The binder covered a surface of bacterial mannonate dehydratase where loops met strands and helices, mixing nonpolar patches with charged side chains. All structures and effects described here came from computational prediction of the interface, not from measurement.

Target sequence: MKLDRRHFVRMGAASAMGGLLALAAQEKKVAGIKLGTSFTPAPRENDFEMLRYSGIEAVSIWTTIENNNLEWMLATRKKLEANHVEVYNIGILDLHCDPTIVLGLDGVENKIAQYKAYLGNLSRAGIHYTTYAHMANIKIQKVPGYYQTSIQTARGGAPTREFDLSVARTLPFSHGREYHADHIWGTFTKFIRAVMPVAEKNKVRIGLHPDDPPVDTLGGVARVFRNIEGYDRAFQIADSENFGACLCVGTWAEGGKMMGLNPVEAVHYFGKKKRLFKVHFRNVTSPLPKFREAFLDDGYVDMYAVMRALKQENFTGIIIPDHVPGGGYPAANLVYTIGYMKALRDRANREVA

Starting 81-residue minibinder, the first baseline: MLLQVYELFDRIRDELSSRRLADRVDLFYDSFFGFYELVVRVGGRDLVFYFDDAGSLYRFDNGRFRQISIEALYEEVRRFR

In silico complex, binder last:
């Protein structure tokens, strides 16, 4: 559409109203970075109020195997869309970071069958993305544990999670024995080769979340998705444009130089390949061997540089906050974080052509 | 429901403190589970519990939430005092 000075200048009171409404409508049609958050599978009315006030456009929802069916997924998507929110992802906790899949335990064939059905259900419900992660011990919730080794303080005394590799090294084997890298590559290969044809047929994109934290082994279990080389190998094995990255900025920051790319470089790398599907927009105080989860503006990563890179790559997926420091009002800390994220996104939209 | 969760958190924190059962109680929002995470420090350890947004209490064990009573929470904390 060609705009000239006369169109702008001739916007009188009624004409200016019409022009502003048309420009607003046109802006709503432009694809861009989707402001998002994780969201409850059972929302109440005031949960939607929080989304509206925050300007949330899309959500990622996690639920359990009981809801691995078309009826539930479609009803959920329709409920969110009636509230003007896209459901970007529905995940099934029983199939995510599942030790049966990751370690190749008895029952893995049933889990793979459930995952194939899940991909079909997503597609039929109109959902075309899911996050996958290949970690066997991340869901063991303890402190000290394989995800966090202590609770410490962030800005203002806010409680926050800390990971200290020296403490983590003292933890027992999470599954009673060692599982070496070749084994983990084998279980990944079995899984992804079984499910990728189904994902392709159903037009579902699978985004690989990195191993958090990206150490070589933890709890006796090897972590192979800890750097760019691991991602390149995963892409080769999956051999599909439907397989890409869920780029967790915090995990990339935790790995530091060992990742092979910093977070900004990783955005460009995956973006140029058209393999960047989702972003976890979070920050940490430092790389390994010891770090704390941080507010977006209080970590060592320049989160605006990350947002600019996303805009430069024409990223149209969801960004979500994650690992937000806690306190007496942790929902307020989440809303603060969403507001900060929105400001950066809106600024990048104005500054990057 | 947010008010209900914060009132429950305050009550548990105050009760554990008044009974001298815990050194510290912290609350997080876990966006992955959509639950509030309650961390109780006692005897040099951190015990992790969860609230849903209806105020029900849980433990999370190997990918599953197991509902518990508030009294079960107090009993577990007491064992580590």
């Amino acid at each position: 559409m060609k705009l000239d000075r006369r169109h702008f200048v001739r916007m009188g009171a009624a004409s200016a109203m019409g022009g502003l409404l048309a420009l607003a409508a046109q802006e709503k049609k432009v694809a861009g970075i989707k402001l998002g958050t994780s969201f409850t599978p059972a929302p109440r009315e005031n949960d939607f109020e929080m989304l509206r006030y925050s300007g949330i456009e899309a959500v990622s929802i996690w639920t359990t195997i009981e809801n691995n069916n078309l009826e539930w997924m479609l009803a959920t998507r329709k409920k969110l869309e009636a509230n003007h929110v896209e459901v970007y992802n529905i995940g099934i906790l029983d199939l995510h970071c599942d030790p049966t899949i990751v370690l190749g335990l008895d029952g893995v064939e049933n889990k793979i069958a459930q995952y194939k059905a899940y991909l079909g259900n997503l597609s039929r419900a109109g959902i075309h993305y899911t996050t996958y992660a290949h970690m066997a011990n991340i869901k063991i919730q303890k402190v000290p544990g394989y995800y966090q080794t202590s609770i410490q303080t962030a800005r203002g005394g806010a409680p926050t999670r800390e990971f200290d590799l020296s403490v983590a090294r003292t933890l027992p084997f999470s599954h009673g024995r060692e599982y070496h890298a070749d084994h983990i590559w084998g279980t990944f290969t079995k899984f992804i080769r079984a499910v990728m044809p189904v994902a392709e047929k159903n037009k579902v994109r699978i985004g690989l979340h990195p191993d958090d934290p990206p150490v070589d082994t933890l709890g006796g279990v090897a972590r192979v998705f800890r750097n760019i080389e691991g991602y390149d190998r995963a892409f080769q094995i999956a051999d599909s444009e439907n397989f890409g990255a869920c780029l967790c900025v915090g995990t990339w920051a935790e790995g530091g130089k060992m990742m092979g790319l910093n977070p900004v470089e990783a955005v460009h790398y995956f973006g140029k390949k058209k393999r960047l599907f989702k972003v976890h927009f979070r920050n940490v105080t430092s790389p390994l061997p010891k770090f704390r989860e941080a507010f977006l503006d209080d970590g060592y990563v320049d989160m605006y540089a990350v947002m600019r890179a996303l805009k430069q790559e024409n990223f149209t997926g969801i960004i979500i906050p994650d690992h937000v420091p806690g306190g007496g009002y942790p929902a307020a800390n989440l809303v603060y974080t969403i507001g900060y994220m929105k400001a950066l996104r809106d600024r990048a939209n104005r500054e990057v052509a | 429901m947010l008010l209900q969760v914060y009132e429950l958190f305050d009550r548990i924190r105050d009760e554990l403190s008044s009974r001298r059962l815990a050194d510290r109680v912290d609350l997080f929002y876990d966006s992955f589970f959509g639950f509030y995470e309650l961390v109780v420090r006692v005897g040099g350890r951190d015990l992790v519990f969860y609230f849903d947004d209806a105020g029900s209490l849980y433990r999370f064990d190997n990918g599953r939430f197991r509902q518990i009573s508030i009294e079960a929470l107090y009993e577990e904390v007491r064992r580590f005092r």

The first mutant changed the binder's F to Y at position 28, F to L at position 60 and R to K at position 64. These strand residues had met target I151, P159, T160, R161 and G326 (F28), K139 and Q141 (F60), and E66 and D94 (R64, through salt bridges). With all three introduced, the predicted verdict for binding was impairment. No reliable binding mode emerged to show why.

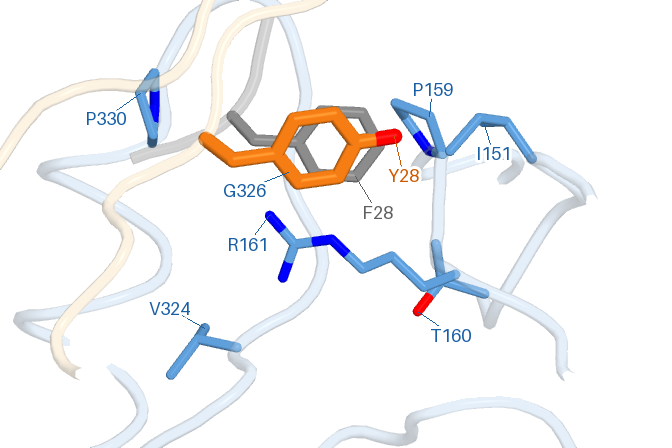
F to Y at position 28 near target I151, P159 and R161, with the old side chain gray, the new one orange and target residues blue. In every panel, a dashed line is a polar contact in that particular model; the text counts only contacts that most of the models share.

The next mutant carried only F to Y at position 28, altering the first-strand ring that lay against target I151 and P159. Relative to the baseline, it was predicted to bind far worse. Its placement was again uncertain, but this patch may have had no room or partner for a hydroxyl.

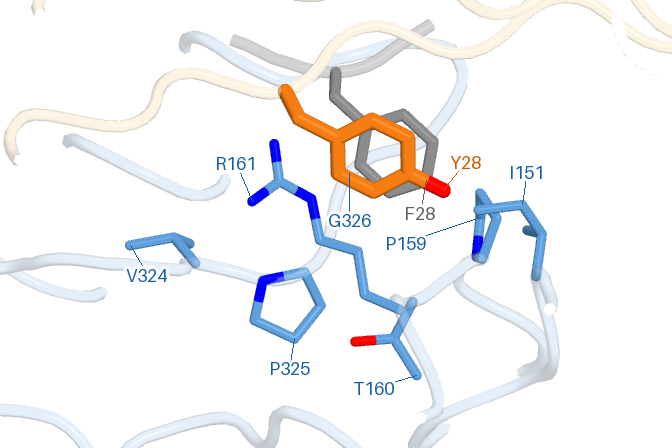
F to Y at position 28 near target I151, P159, R161 and G326.

In the second strand, E to R at position 37 replaced a salt-bridge partner of target R161. Grafting it onto the baseline loosened the modelled grip. The binder could not be placed with confidence, although repulsion between the two arginines was a plausible cause.

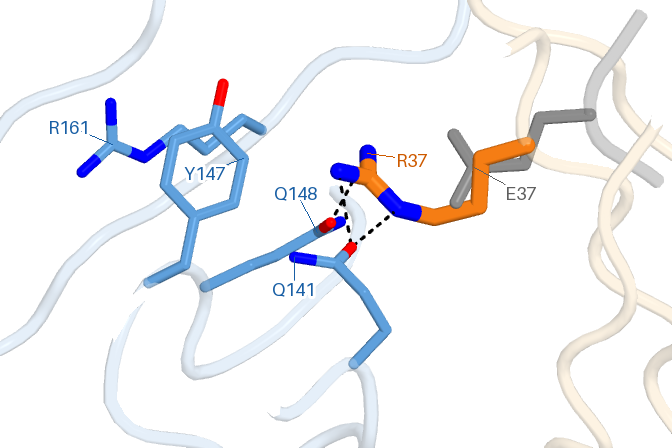
E to R at position 37 near target Q148 and R161.

D to Y at position 26, a strand site against target P159, was paired with S to D at position 31, a loop site hydrogen-bonded to target S38 and D322. Once both were introduced, predicted binding was impaired. Binder Y26 still touched P159, while D31 brought a negative charge beside target D322. Repulsion may have contributed, but neither mutation was tested alone.

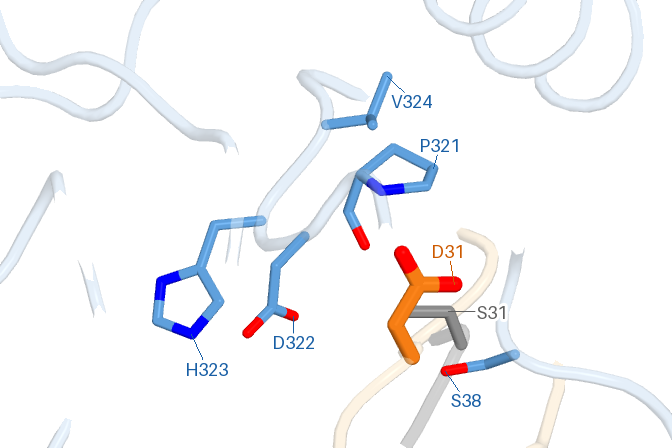
S to D at position 31 near target S38 and D322.

D to S at position 53 removed a loop carboxylate that paired with target R44 but lay close to target D47. Compared with the baseline, the mutant was expected to bind about equally well. Serine hydrogen-bonded to D47, perhaps offsetting the lost salt bridge. The mutation was not retained.

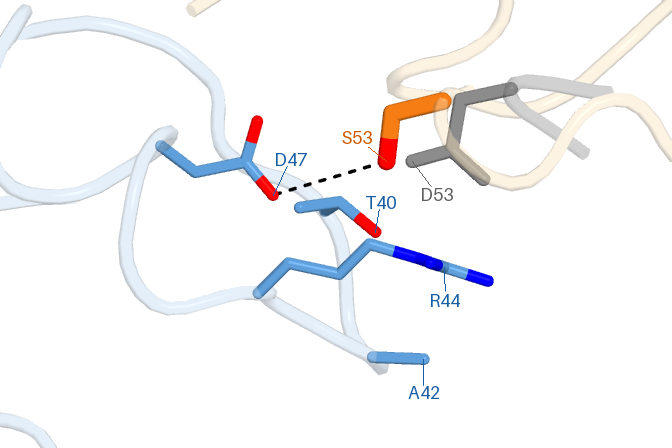
D to S at position 53 near target R44 and D47.

R to L at position 41 altered a second-strand residue that only grazed target I151. Adding it to the baseline left the computed grip essentially unchanged. Leucine found no lasting contact, suggesting a peripheral site, and the starting design remained the baseline.

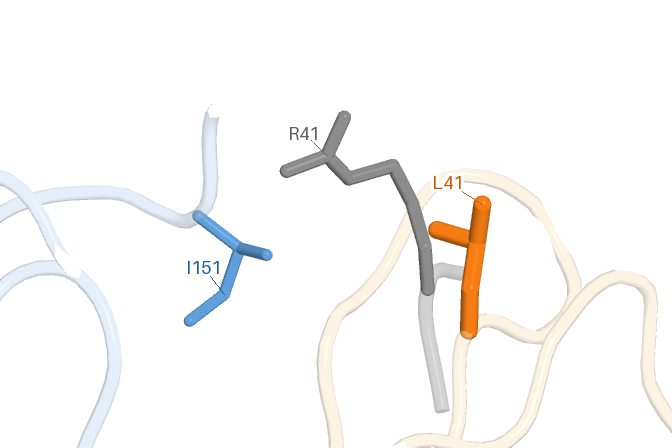
R to L at position 41 near target I151.

F to L at position 33 and F to V at position 60 replaced a loop ring resting on target L93 and a strand ring against target K139 and Q141. With both introduced, the predicted verdict was a large improvement, and this mutant became the baseline. The binder shifted, setting L33 against target I138 and Y147 while V60 stayed on Q141. Its first helix gained contacts with target R44, G328 and P330. The smaller side chains may have allowed better seating, though their contributions could not be separated.

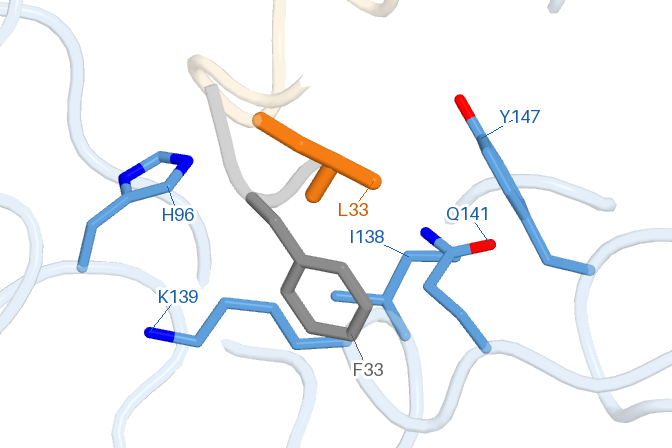
F to L at position 33 near target I138 and Y147, with the old binder superimposed on the new pose.

D to Y at position 53 changed a loop residue whose backbone now hydrogen-bonded to target T40. Relative to the baseline, it was predicted to bind far better and was carried forward. Tyrosine kept that bond and lay against target S38, F39 and W62, while binder Y29 gained hydrogen bonds to target T37, S38 and P321. The ring probably buried surface that a small side chain could not, although serine had been tried only before the binder shifted.

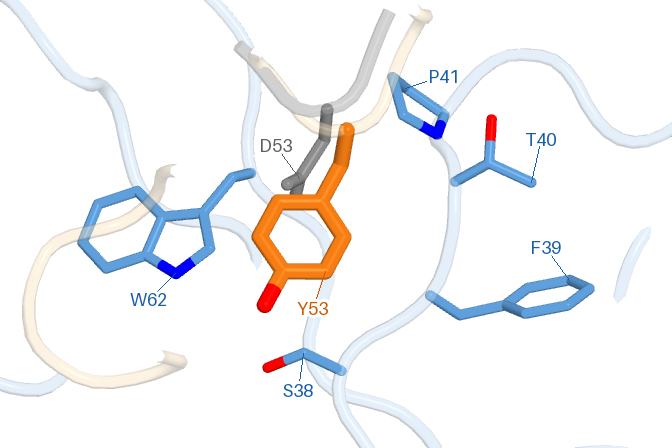
D to Y at position 53 near target S38, F39, T40 and W62.

Three strand mutations followed: E to K at position 37, R to E at position 41 and D to P at position 46. The original residues had, respectively, bonded to target Q148 and R161, brushed I151 and touched V143. Grafting the set onto the baseline weakened its predicted hold. Binder K37 kept the Q148 bond, but both it and binder D30 lacked the earlier salt bridges to R161; E41 and P46 made little or no contact. Lost charge pairing would fit the arginine result at position 37, though proline might also have strained its strand.

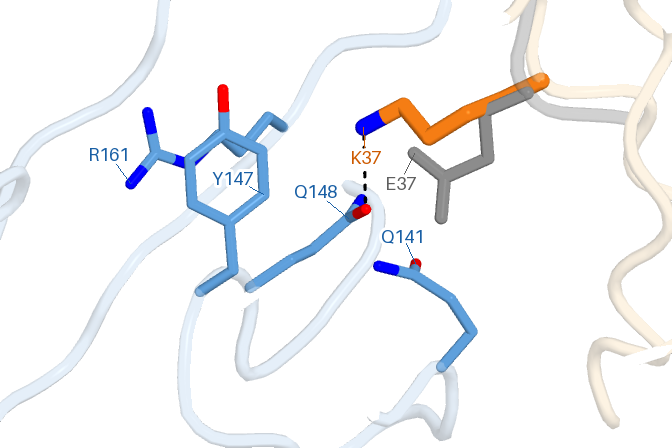
E to K at position 37 near target Q148 and R161.

M to F at position 1 accompanied F to V at position 32. The terminal methionine had skimmed target R44, N46 and D47, whereas the loop phenylalanine filled a target pocket including H96, M135, I138, Y147, H209 and H280. When both were introduced, computed binding was impaired. Binder F1 reached target E49, M50 and V335, but V32 packed against only I138 and H209, probably leaving the pocket underfilled.

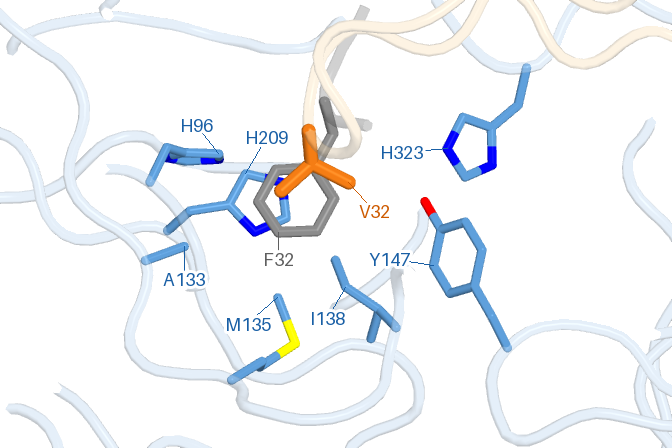
F to V at position 32 near target H96, I138 and H209.

Another mutant combined L to A at position 2, S to R at position 31 and V to T at position 39. Leucine had touched target M50 and A331, serine had bonded to S38, W62 and D322, and the strand valine had met I151. Against the baseline, it was expected to bind far worse. The binder moved, A2 met target T40, T39 had no stable contact, and Y29 lost bonds to target T37 and S38. Binder R31 paired with target D322, but its bulk may have displaced the loop.

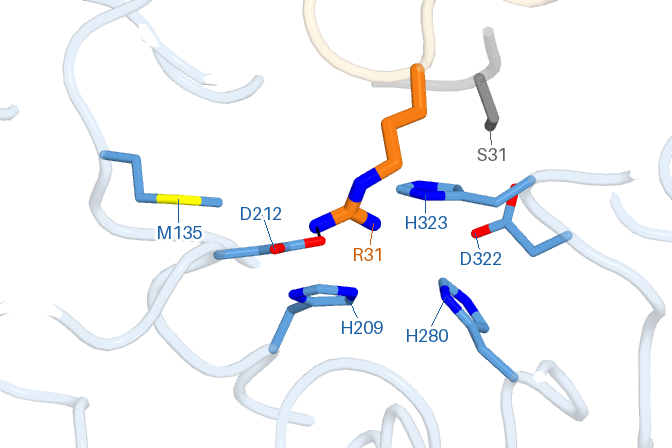
S to R at position 31 near target H209 and D322, with the old binder superimposed on the new pose.

Y to F at position 29 and F to I at position 32 altered the loop residues that bonded to target T37, S38 and P321 and filled the H96 pocket, respectively. Placing both on the baseline greatly loosened the modelled grip. Binder F29 kept most of its packing but lost those hydrogen bonds, and I32 packed against only target H209 and H280. Both losses plausibly mattered.

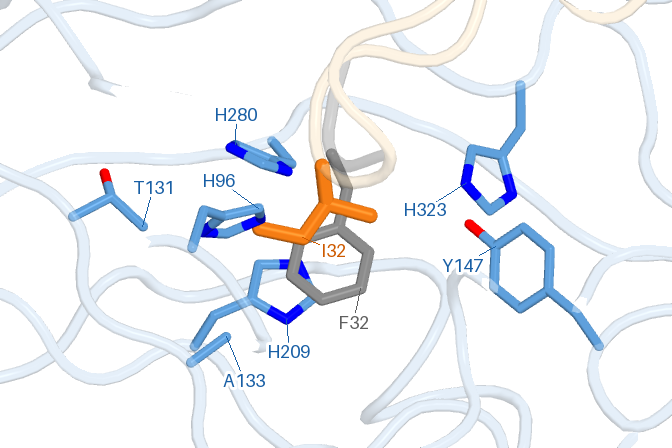
F to I at position 32 near target H96, H209 and H280.

At the amino terminus, M to F at position 1 joined L to S at position 2 and Q to A at position 4. Leucine had rested on target M50 and A331; the others lightly touched the region around target R44. With these introduced, the predicted verdict was improvement, and the mutant became the baseline. Binder F1 nestled against target F39, M50 and L334 and formed backbone bonds with S38 and T40, while S2 and A4 made only glancing contact. Shrinking position 2 may have made room for the ring, which had sat differently in the earlier F1 mutant.

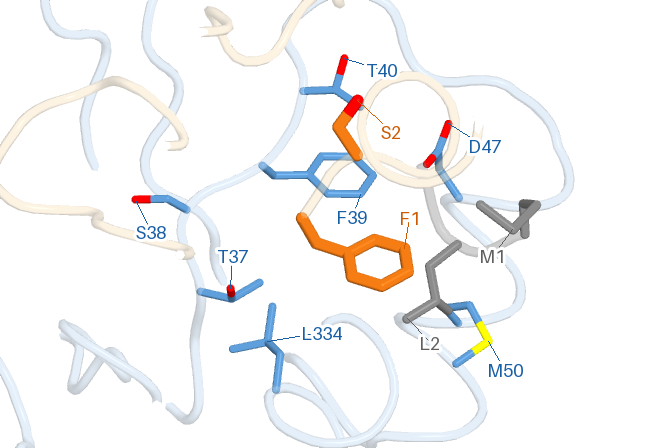
M to F at position 1 and L to S at position 2 near target F39, M50 and L334, with the old binder superimposed on the new pose.

F to M at position 32, in the target's H96 pocket, came with Y to R at position 50 and R to A at position 59, strand sites that had respectively pressed on and grazed target Q141. Relative to the baseline, predicted binding was about the same, and the set was not kept. Binder M32 retained part of the pocket packing, R50 hydrogen-bonded to target K139 and Q141, and A59 made no lasting contact. Flexible methionine may have suited the pocket better than branched residues, or the new bonds may have masked a loss.

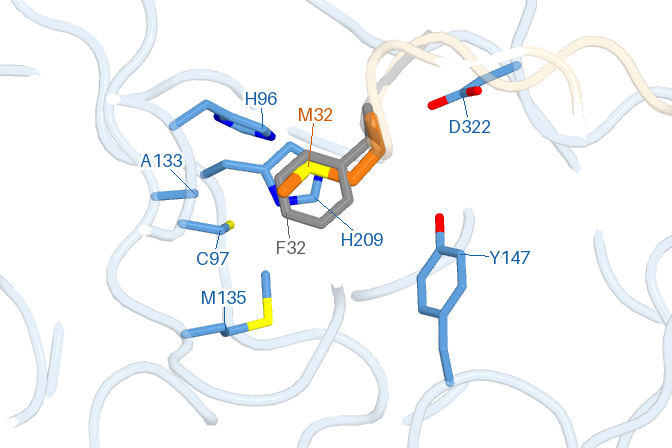
F to M at position 32 near target H96, M135 and H209.

S to K at position 31 was combined with Y to S at position 50 and G to E at position 63. Serine had bonded to target S38, W62 and D322, tyrosine had touched Q141, and the loop glycine had no regular partner. Grafting these onto the baseline sharply weakened its computed hold. Binder K31 turned to target Y147 and Q148, S50 bonded to Q141, and E63 reached target P99, I140 and H175. Binder Y29 lost its bond to target P321, again suggesting that a long residue at position 31 disturbed the loop.

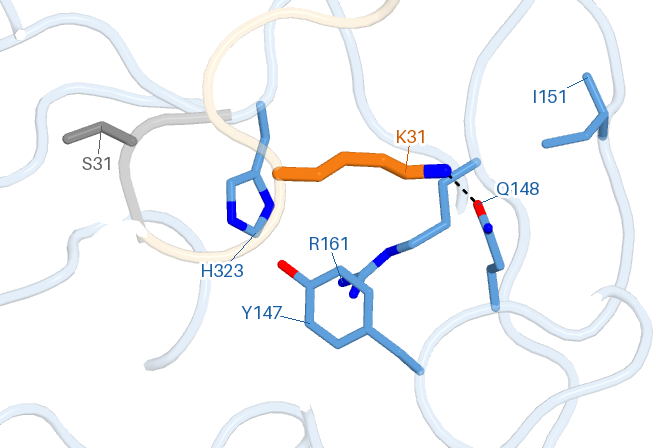
S to K at position 31 near target Y147 and Q148.

The best design carried F1, S2, A4, L33, Y53 and V60 and was predicted to bind far better than the start, with a confidently modelled interface.

Final sequence: FSLAVYELFDRIRDELSSRRLADRVDLFYDSFLGFYELVVRVGGRDLVFYFDYAGSLYRVDNGRFRQISIEALYEEVRRFR

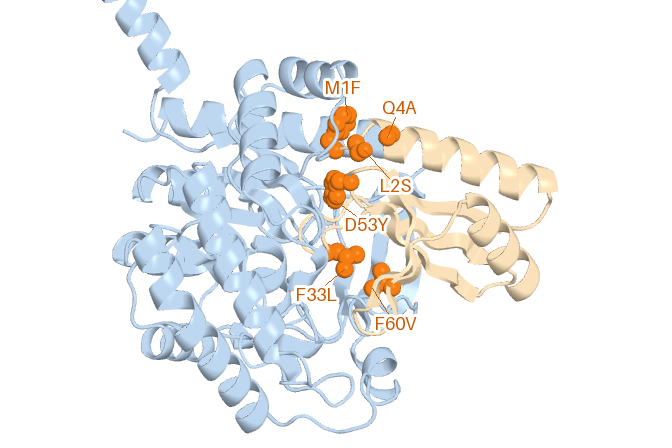
The final complex, with the target pale blue, the binder pale orange and side chains differing from the start as orange spheres.

Overall, the predictions favored an interface built around binder positions 28 to 33: phenylalanine at 28 against target I151 and P159, a hydrogen-bonding tyrosine at 29, a small serine at 31, and pocket-filling phenylalanine, or possibly methionine, at 32. They also favored acids at 30 and 37 facing target R161, and aromatic rings at 53 and 1 beside target F39, the latter together with small residues at 2 and 4. Leucine at 33 and valine at 60 were favored as a pair. The clearest things to avoid were tyrosine at 28 and positive charge at 37. Combined mutants also argued against charged residues at 31, valine or isoleucine at 32, and loss of the hydroxyl at 29.